# A helical minibinder against a Burkholderia protein E-like domain

A tryptophan stood out among the strand residues of this site, which also took in the neighbouring loops and a short piece of helix. The target was the surface-adhesin protein E-like domain-containing protein of the Burkholderia cepacia complex, and the binder was a 66-residue minibinder. All structures and outcomes here were computed, and none was tested by experiment.

Target sequence: MGVDSETYKASGDNRDFWTKQDYKKTQKTLSGKPYISIVAKWHINCANDTWSAASISYYDKLGRIVVTAPTTGTSDITPDTIAQVVERAVCK

Starting binder: FSERDLDTMDIVITLMNLGASKREQRNPAAKIKNPELRRMALEAISGGTDEALAALRRRMLRRLNQ

Predicted complex (target, then binder):
């Protein structure tokens, strides 16, 4: 899982950025669609310890989106989650 | 099972993996039209563990191979 430093934006307590989870070999969705990466847009509030995924997209090895979904709201950041690891990286 | 419902299941699973709240997981799960798939997703969210996620994946694979 990597944070894209070129799209990273910090304003006050807010952090907006993209992450990409790459896989070594092609994965398949439950509907049989091939993908090799999952890309997410994050919004983190460092003061409130909350995050939301504005979008989640699955990409194949040709760079085409095979599944995508928009954000549905905000989550509290809880211990021992991927979101906590990401929060610690972008909130100092 | 429809392609839309199955893709929604994948989104729910990704939200679980990222650590989204149960509320945020239930939002897309509630939009699943097939009642059996919707129930499976909601049960996995209620369990909230890596074991519940693994069990959901195993149940889905068994059903898709039928």
């Amino acid at each position: 899982m990597g944070v894209d430093s070129e799209t990273y934006k910090a304003s006050g307590d807010n952090r907006d950025f993209w992450t990409k989870q790459d896989y070594k070999k092609t994965q398949k969705t439950l509907s049989g669609k091939p993908y090799i990466s999952i890309v997410a847009k994050w919004h983190i509030n460092c003061a409130n310890d909350t995050w939301s995924a504005a979008s989640i997209s699955y990409y194949d090895k040709l760079g085409r989106i095979v599944v995508t979904a928009p954000t549905t709201g905000t989550s509290d950041i809880t211990p021992d989650t991927i979101a906590q690891v990401v929060e610690r990286a972008v909130c100092k | 099972f429809s392609e839309r419902d199955l893709d929604t299941m994948d989104i729910v699973i990704t939200l679980m993996n990222l650590g989204a709240s149960k509320r945020e997981q239930r939002n897309p799960a509630a939009k699943i039209k097939n009642p059996e798939l919707r129930r499976m997703a909601l049960e996995a969210i209620s369990g909230g563990t890596d074991e519940a996620l693994a069990a959901l994946r195993r149940r889905m694979l068994r059903r898709l191979n039928q």

That tryptophan, W51, lay against the binder's L18 and A20. Binder helix 1 ran across target I56, Y58 and V67 and past the L30 loop, with its E3 and D7 forming salt bridges to target K33. Helix 2 met target G73 and T74, and helix 4 helped cover target L30. Each candidate was made from the running best and compared with it.

## N17K and L18F

The prediction for N17K with L18F was that the binder bound the target far better. Both sat in helix 1. Leucine had rested on target W51, whereas phenylalanine also reached M1, A40, W42, I56 and I82, keeping the backbone hydrogen bond to A83. Where asparagine had grazed target I82, lysine made a backbone-to-backbone bond. Fuller occupation of a hydrophobic pocket seemed the likeliest cause, though neither mutation was isolated. This candidate became the running best.

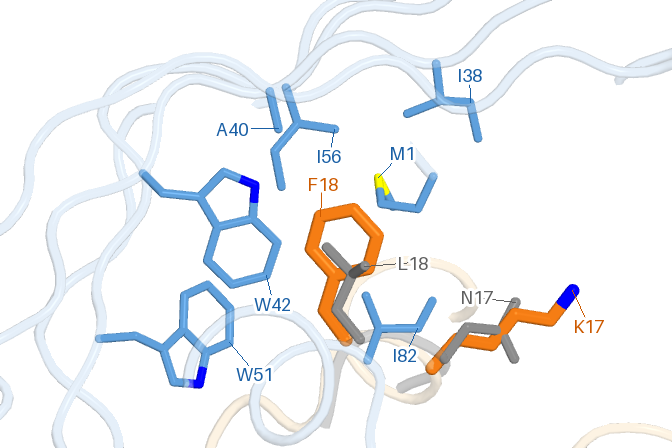
Binder L18F and N17K, with old side chains gray and new ones orange, beside target M1, W42, W51, I56 and I82 in blue. Throughout, dashed lines are the polar contacts of just the one model drawn; a bond that most other predictions lack is treated as absent in the text.

## K17N, E24V and P28Q

According to the prediction, K17N, E24V and P28Q left the binder about as good at holding the target. Asparagine gave up the backbone bond to target I82. In helix 2, valine stayed against target G73 but lacked glutamate's hydrogen bond, and glutamine brushed target A69, P70 and T71, where proline had made no lasting contact. The running best was unchanged.

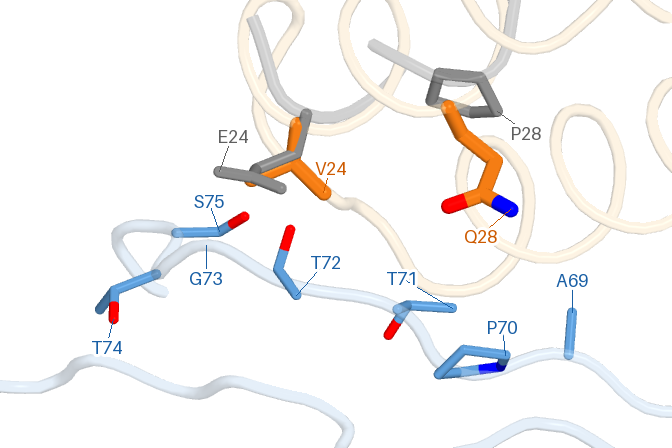
Binder E24V and P28Q along the target stretch from A69 to S75.

## K17N and P28Q

In the variant with K17N and P28Q, predicted recognition of the target was poorer. The backbone bond to target I82 went again, while the glutamine gained a hydrogen bond to the backbone of target P70. Only E24V separated this candidate from the previous one, suggesting that valine had offset a cost there. Neither mutation was kept.

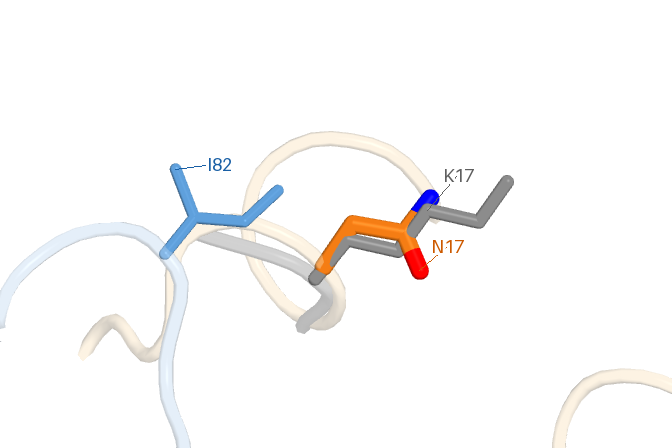
Binder K17N next to target I82.

## I11A, G19A and L64P

With I11A, G19A and L64P, the complex was predicted to form far less readily. Binder I11 had covered target V67 and A69, loop residue G19 had skimmed the region around target W51, and L64 had touched target L30. The mutant could not be placed reliably, so its contacts were unknown. Lost hydrophobic bulk, a strained turn or a proline in helix 4 could each have contributed, and the candidate was dropped.

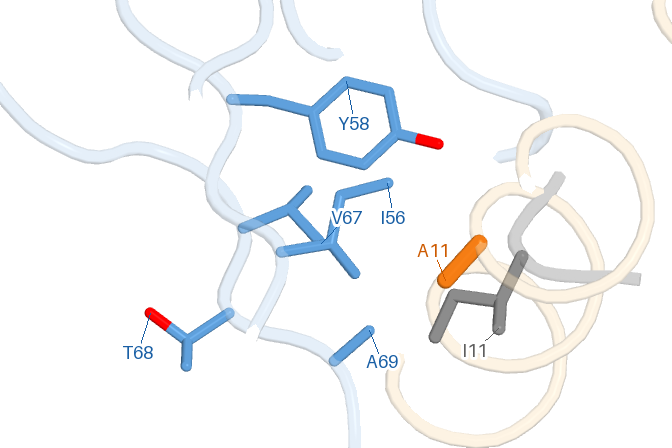
Binder I11A facing target I56, Y58, V67, T68 and A69.

## P28Q

On its own, P28Q was predicted to make the binder bind the target worse. Glutamine only grazed target A69, P70 and T71, from a position where proline had no stable contact, and binder I11 gained packing against target I56 and Y58. These contacts did not explain the decline. The running best kept its proline.

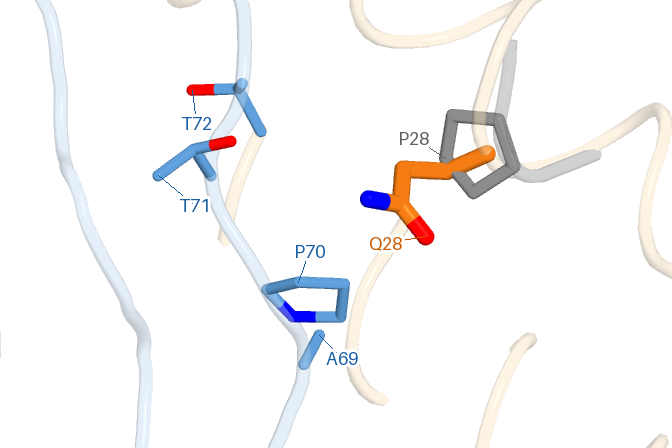
Binder P28Q near target A69, P70, T71 and T72.

## D10I

By the computation, D10I made the binder far worse at holding the target. This helix 1 aspartate had hydrogen-bonded to the backbone of target L30 and, through its own backbone, to target Y58. Isoleucine still lay against target T29 and L30, but both bonds disappeared. The loop backbone probably needed a polar partner, which a hydrocarbon side chain could not supply. Aspartate stayed.

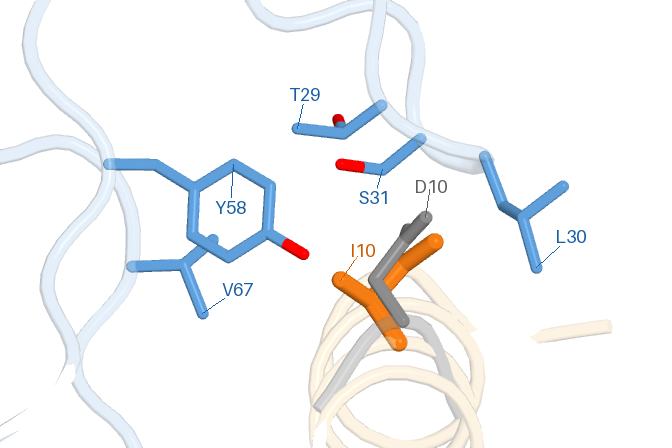
Binder D10I among target T29, L30, S31, Y58 and V67.

## M16H, E24V and P28Q

In the variant carrying M16H, E24V and P28Q, modelled recognition of the target was better. Valine lay against target G73 and T74 without glutamate's hydrogen bond, and glutamine bonded to the backbone of target P70. Binder position 16, in helix 1, made no persistent contact before or after.

Since P28Q alone had been unfavorable, the gain presumably depended on one or both of its companions. All three were carried forward in the new running best.

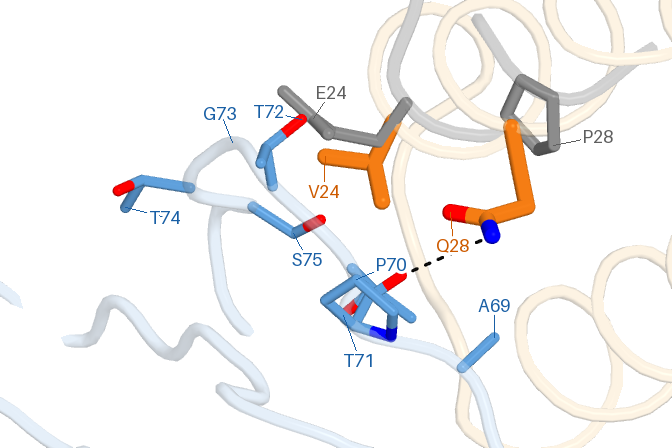
Binder E24V and P28Q with target P70, T71, G73 and T74 and their neighbours.

## L15F, V24A and Q28M

After L15F, V24A and Q28M, the complex was expected to form about as readily. Phenylalanine in helix 1 kept leucine's contact with target I56 and exchanged T71 for T72. Alanine withdrew from target G73 and T74, and methionine replaced the hydrogen bond to target P70 with simple packing. This edge of the site seemed to accept several arrangements, and the running best stood.

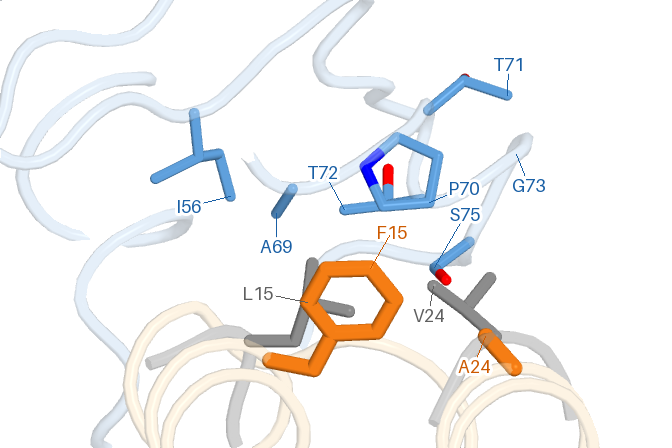
Binder L15F and V24A beside target I56, T71, T72 and G73.

## L15V, F18L and A20I

The prediction for L15V, F18L and A20I was much weaker binding. Leucine at 18 touched target W51 and I56 but lost M1, A40, W42, I82 and the backbone bond to A83. The shorter valine scarcely reached target I56 and T71, while isoleucine in the loop met target W51 as alanine had. Underfilling the hydrophobic surface was a plausible cause, though no single mutation could be blamed. None was retained.

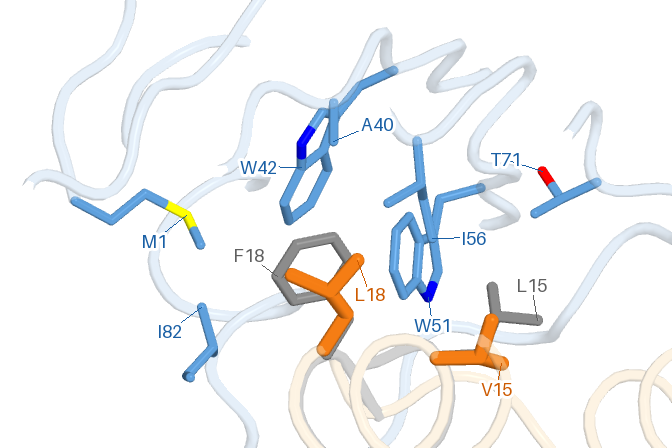
Binder F18L and L15V with target M1, A40, W42, W51, I56, T71 and I82.

## M60W

According to the prediction, M60W made the binder worse at holding the target. Methionine in helix 4 had leaned on target L30, whereas tryptophan found no settled contact. The rigid indole may have been too bulky to fit well beside that leucine, and it was not kept.

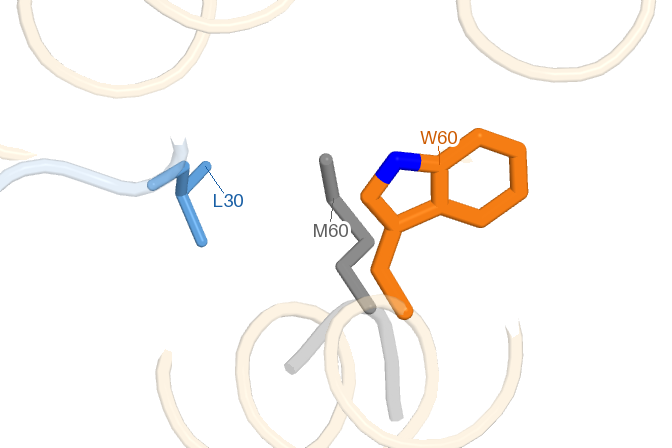
Binder M60W next to target L30.

## I11A, L15I and L64Y

In the I11A, L15I and L64Y variant, computed recognition of the target was far poorer. Binder I11 had spanned target I56, Y58, V67 and A69, but alanine only brushed Y58 and A69. Position 15 shifted from target I56 and T71 to T72, and position 64 remained marginal at target L30. Both candidates containing I11A had now fallen sharply, which pointed to a need for bulk there without proving it. The running best remained.

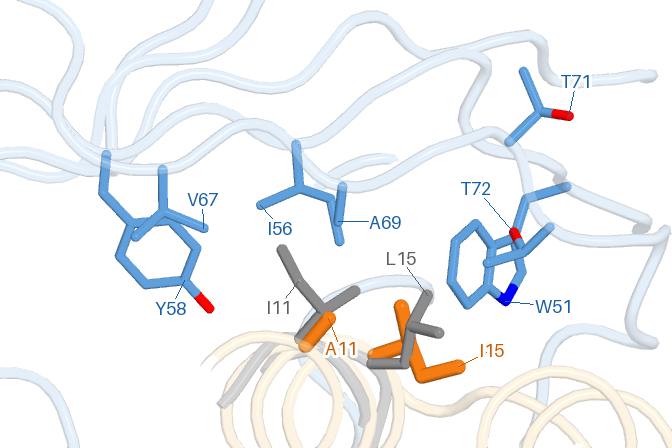
Binder I11A and L15I over target I56, Y58, V67, A69, T71 and T72.

## S21E and R57S

With S21E and R57S, the modelled complex formed less readily. In the binder's loop, glutamate lost serine's side-chain hydrogen bond to target S75. It gained one to the backbone of target D76, but brought like charges together. In helix 4, serine lost arginine's bond to the backbone of target K28 and most of its contact with L30. Either change could have been costly, and both were left behind.

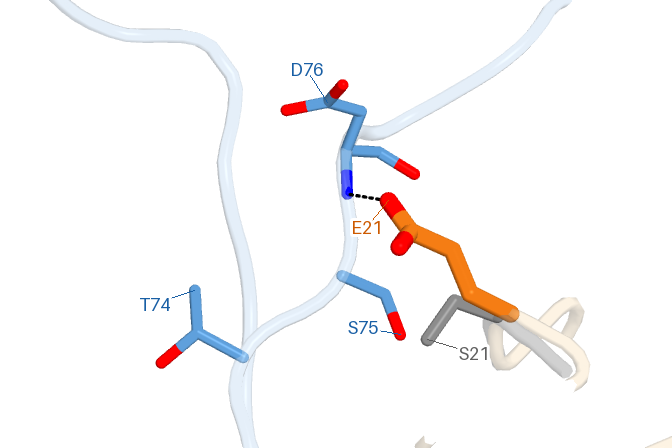
Binder S21E beside target T74, S75 and D76.

## L6V, M9H and I11M

Together, L6V, M9H and I11M were predicted to make the binder bind the target far worse. All lay in helix 1. Valine still met target L30 and S31, histidine largely lost methionine's contact with target L30, and the new methionine traded target V67 for T68. The salt bridge from binder E3 to target K33 also vanished, perhaps because this end of the helix sat differently. The candidate was set aside.

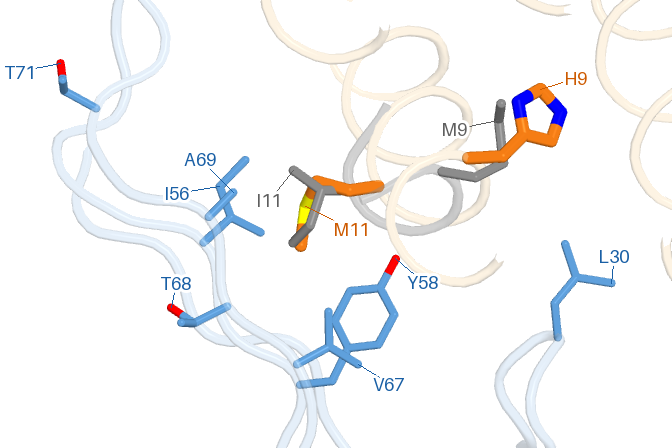
Binder I11M and M9H with target L30, I56, Y58, V67, T68 and A69.

## L6N, I11M and R57W

As modelled, L6N, I11M and R57W made the binder much worse at holding the target. Asparagine kept leucine's contacts with target L30 and S31, though it put a polar amide against a nonpolar side chain. Methionine retained isoleucine's partners and added target T68. Tryptophan stayed on target L30 but lost the bond to the K28 backbone. Such modest contact changes did not fully account for so large a drop. Nothing was carried forward.

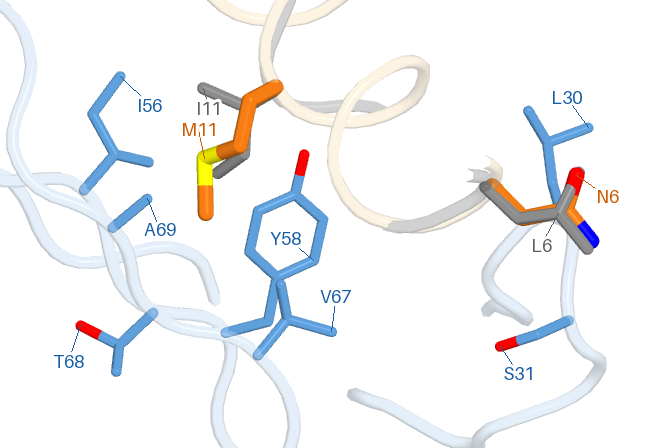
Binder I11M and L6N near target L30, S31, I56, Y58 and V67.

## I11M and M60W

In the variant combining I11M and M60W, predicted recognition was poorer, so the running best stood. Methionine at 11 exchanged target V67 for T68, and tryptophan this time kept the contact with target L30. The outcome resembled that of M60W alone. This hinted that the steeper falls of the previous two candidates owed something to their other mutations, which in both cases included replacing binder L6.

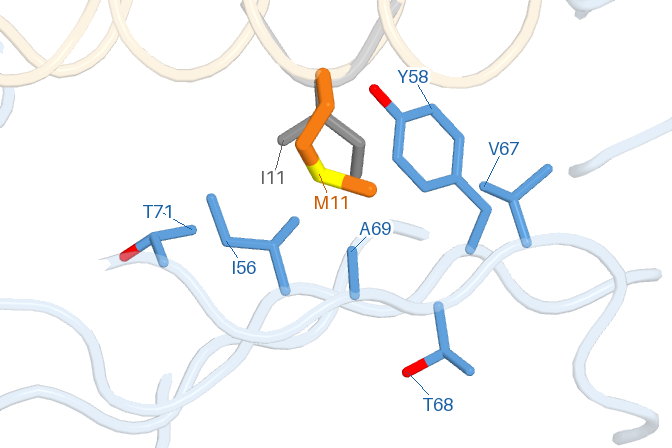
Binder I11M against target I56, Y58, V67, T68, A69 and T71.

## M60T

Upon M60T, the complex was predicted to form more readily. Threonine touched target L30 just as methionine had, and the only other difference was that binder F18 lost target A40, so the contacts offered no clear explanation. A compact side chain might have been easier to accommodate, which would also fit the result with tryptophan. This candidate became the running best.

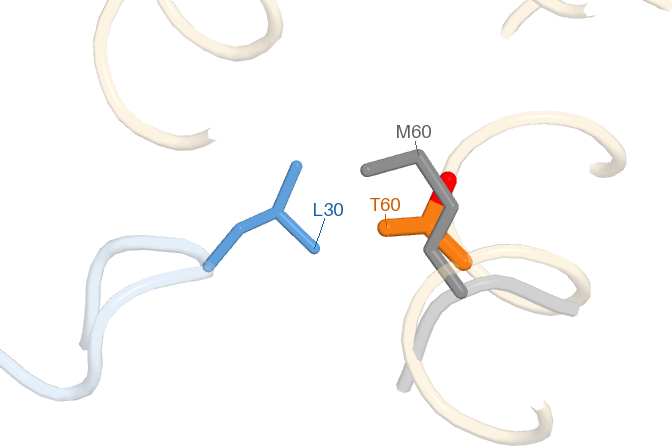
Binder M60T beside target L30.

## F18M

The prediction for F18M was that the binder bound the target much as before. Methionine kept target W42, W51 and I56 and the backbone bond to A83, while losing M1 and I82. An aromatic ring was therefore apparently dispensable. Reach may have mattered more, since phenylalanine and methionine both extended to target W42 and leucine had not. Phenylalanine was retained.

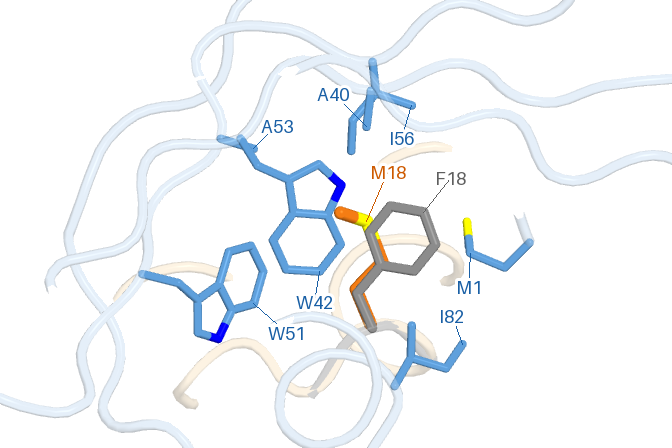
Binder F18M among target M1, A40, W42, W51, A53, I56 and I82.

## The design with M16H, N17K, L18F, E24V, P28Q and M60T

The best design overall was the candidate that added M60T. Its predicted binding was far better than that of the start, and its interface was modelled with confidence.

Final binder: FSERDLDTMDIVITLHKFGASKRVQRNQAAKIKNPELRRMALEAISGGTDEALAALRRRTLRRLNQ

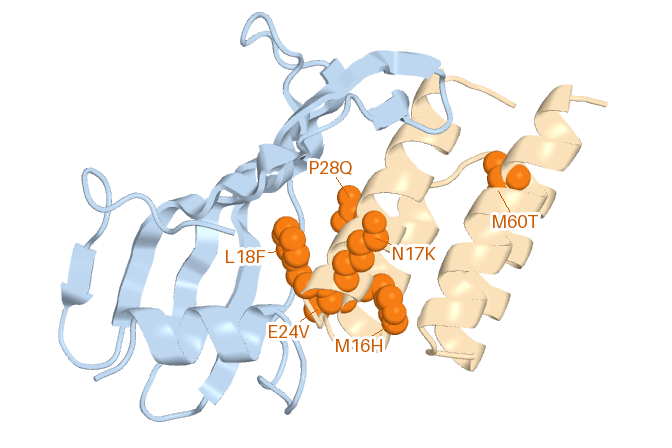
The whole final complex, with the target pale blue, the binder pale orange and side chains that differ from the start as orange spheres.

## What this target wanted from a binder

The predictions favored an interface carried by helix 1. At binder position 18 they preferred a long hydrophobic side chain, phenylalanine or methionine, reaching both W51 and W42 of the target. Isoleucine at 11 and a sizeable nonpolar residue at 15 covered the target strands around I56. Aspartate at 10, bonded to the backbone of target L30, had the strongest support from a single mutation.

Around target L30, the favored binder kept L6 and M9, a compact threonine at 60, and an arginine at 57 that reached the backbone of target K28. Acidic residues at 3 and 7 paired with target K33, though they were never varied. Helix 2 was more permissive, with binder V24 and Q28 favored as part of a combination with H16.

The predictions argued directly against isoleucine at 10, tryptophan at 60 and P28Q by itself. Less directly, because these came with other mutations, they argued against shrinking binder positions 11, 15 or 18, replacing L6 or R57, putting proline at 64, and placing a negative charge beside target D76.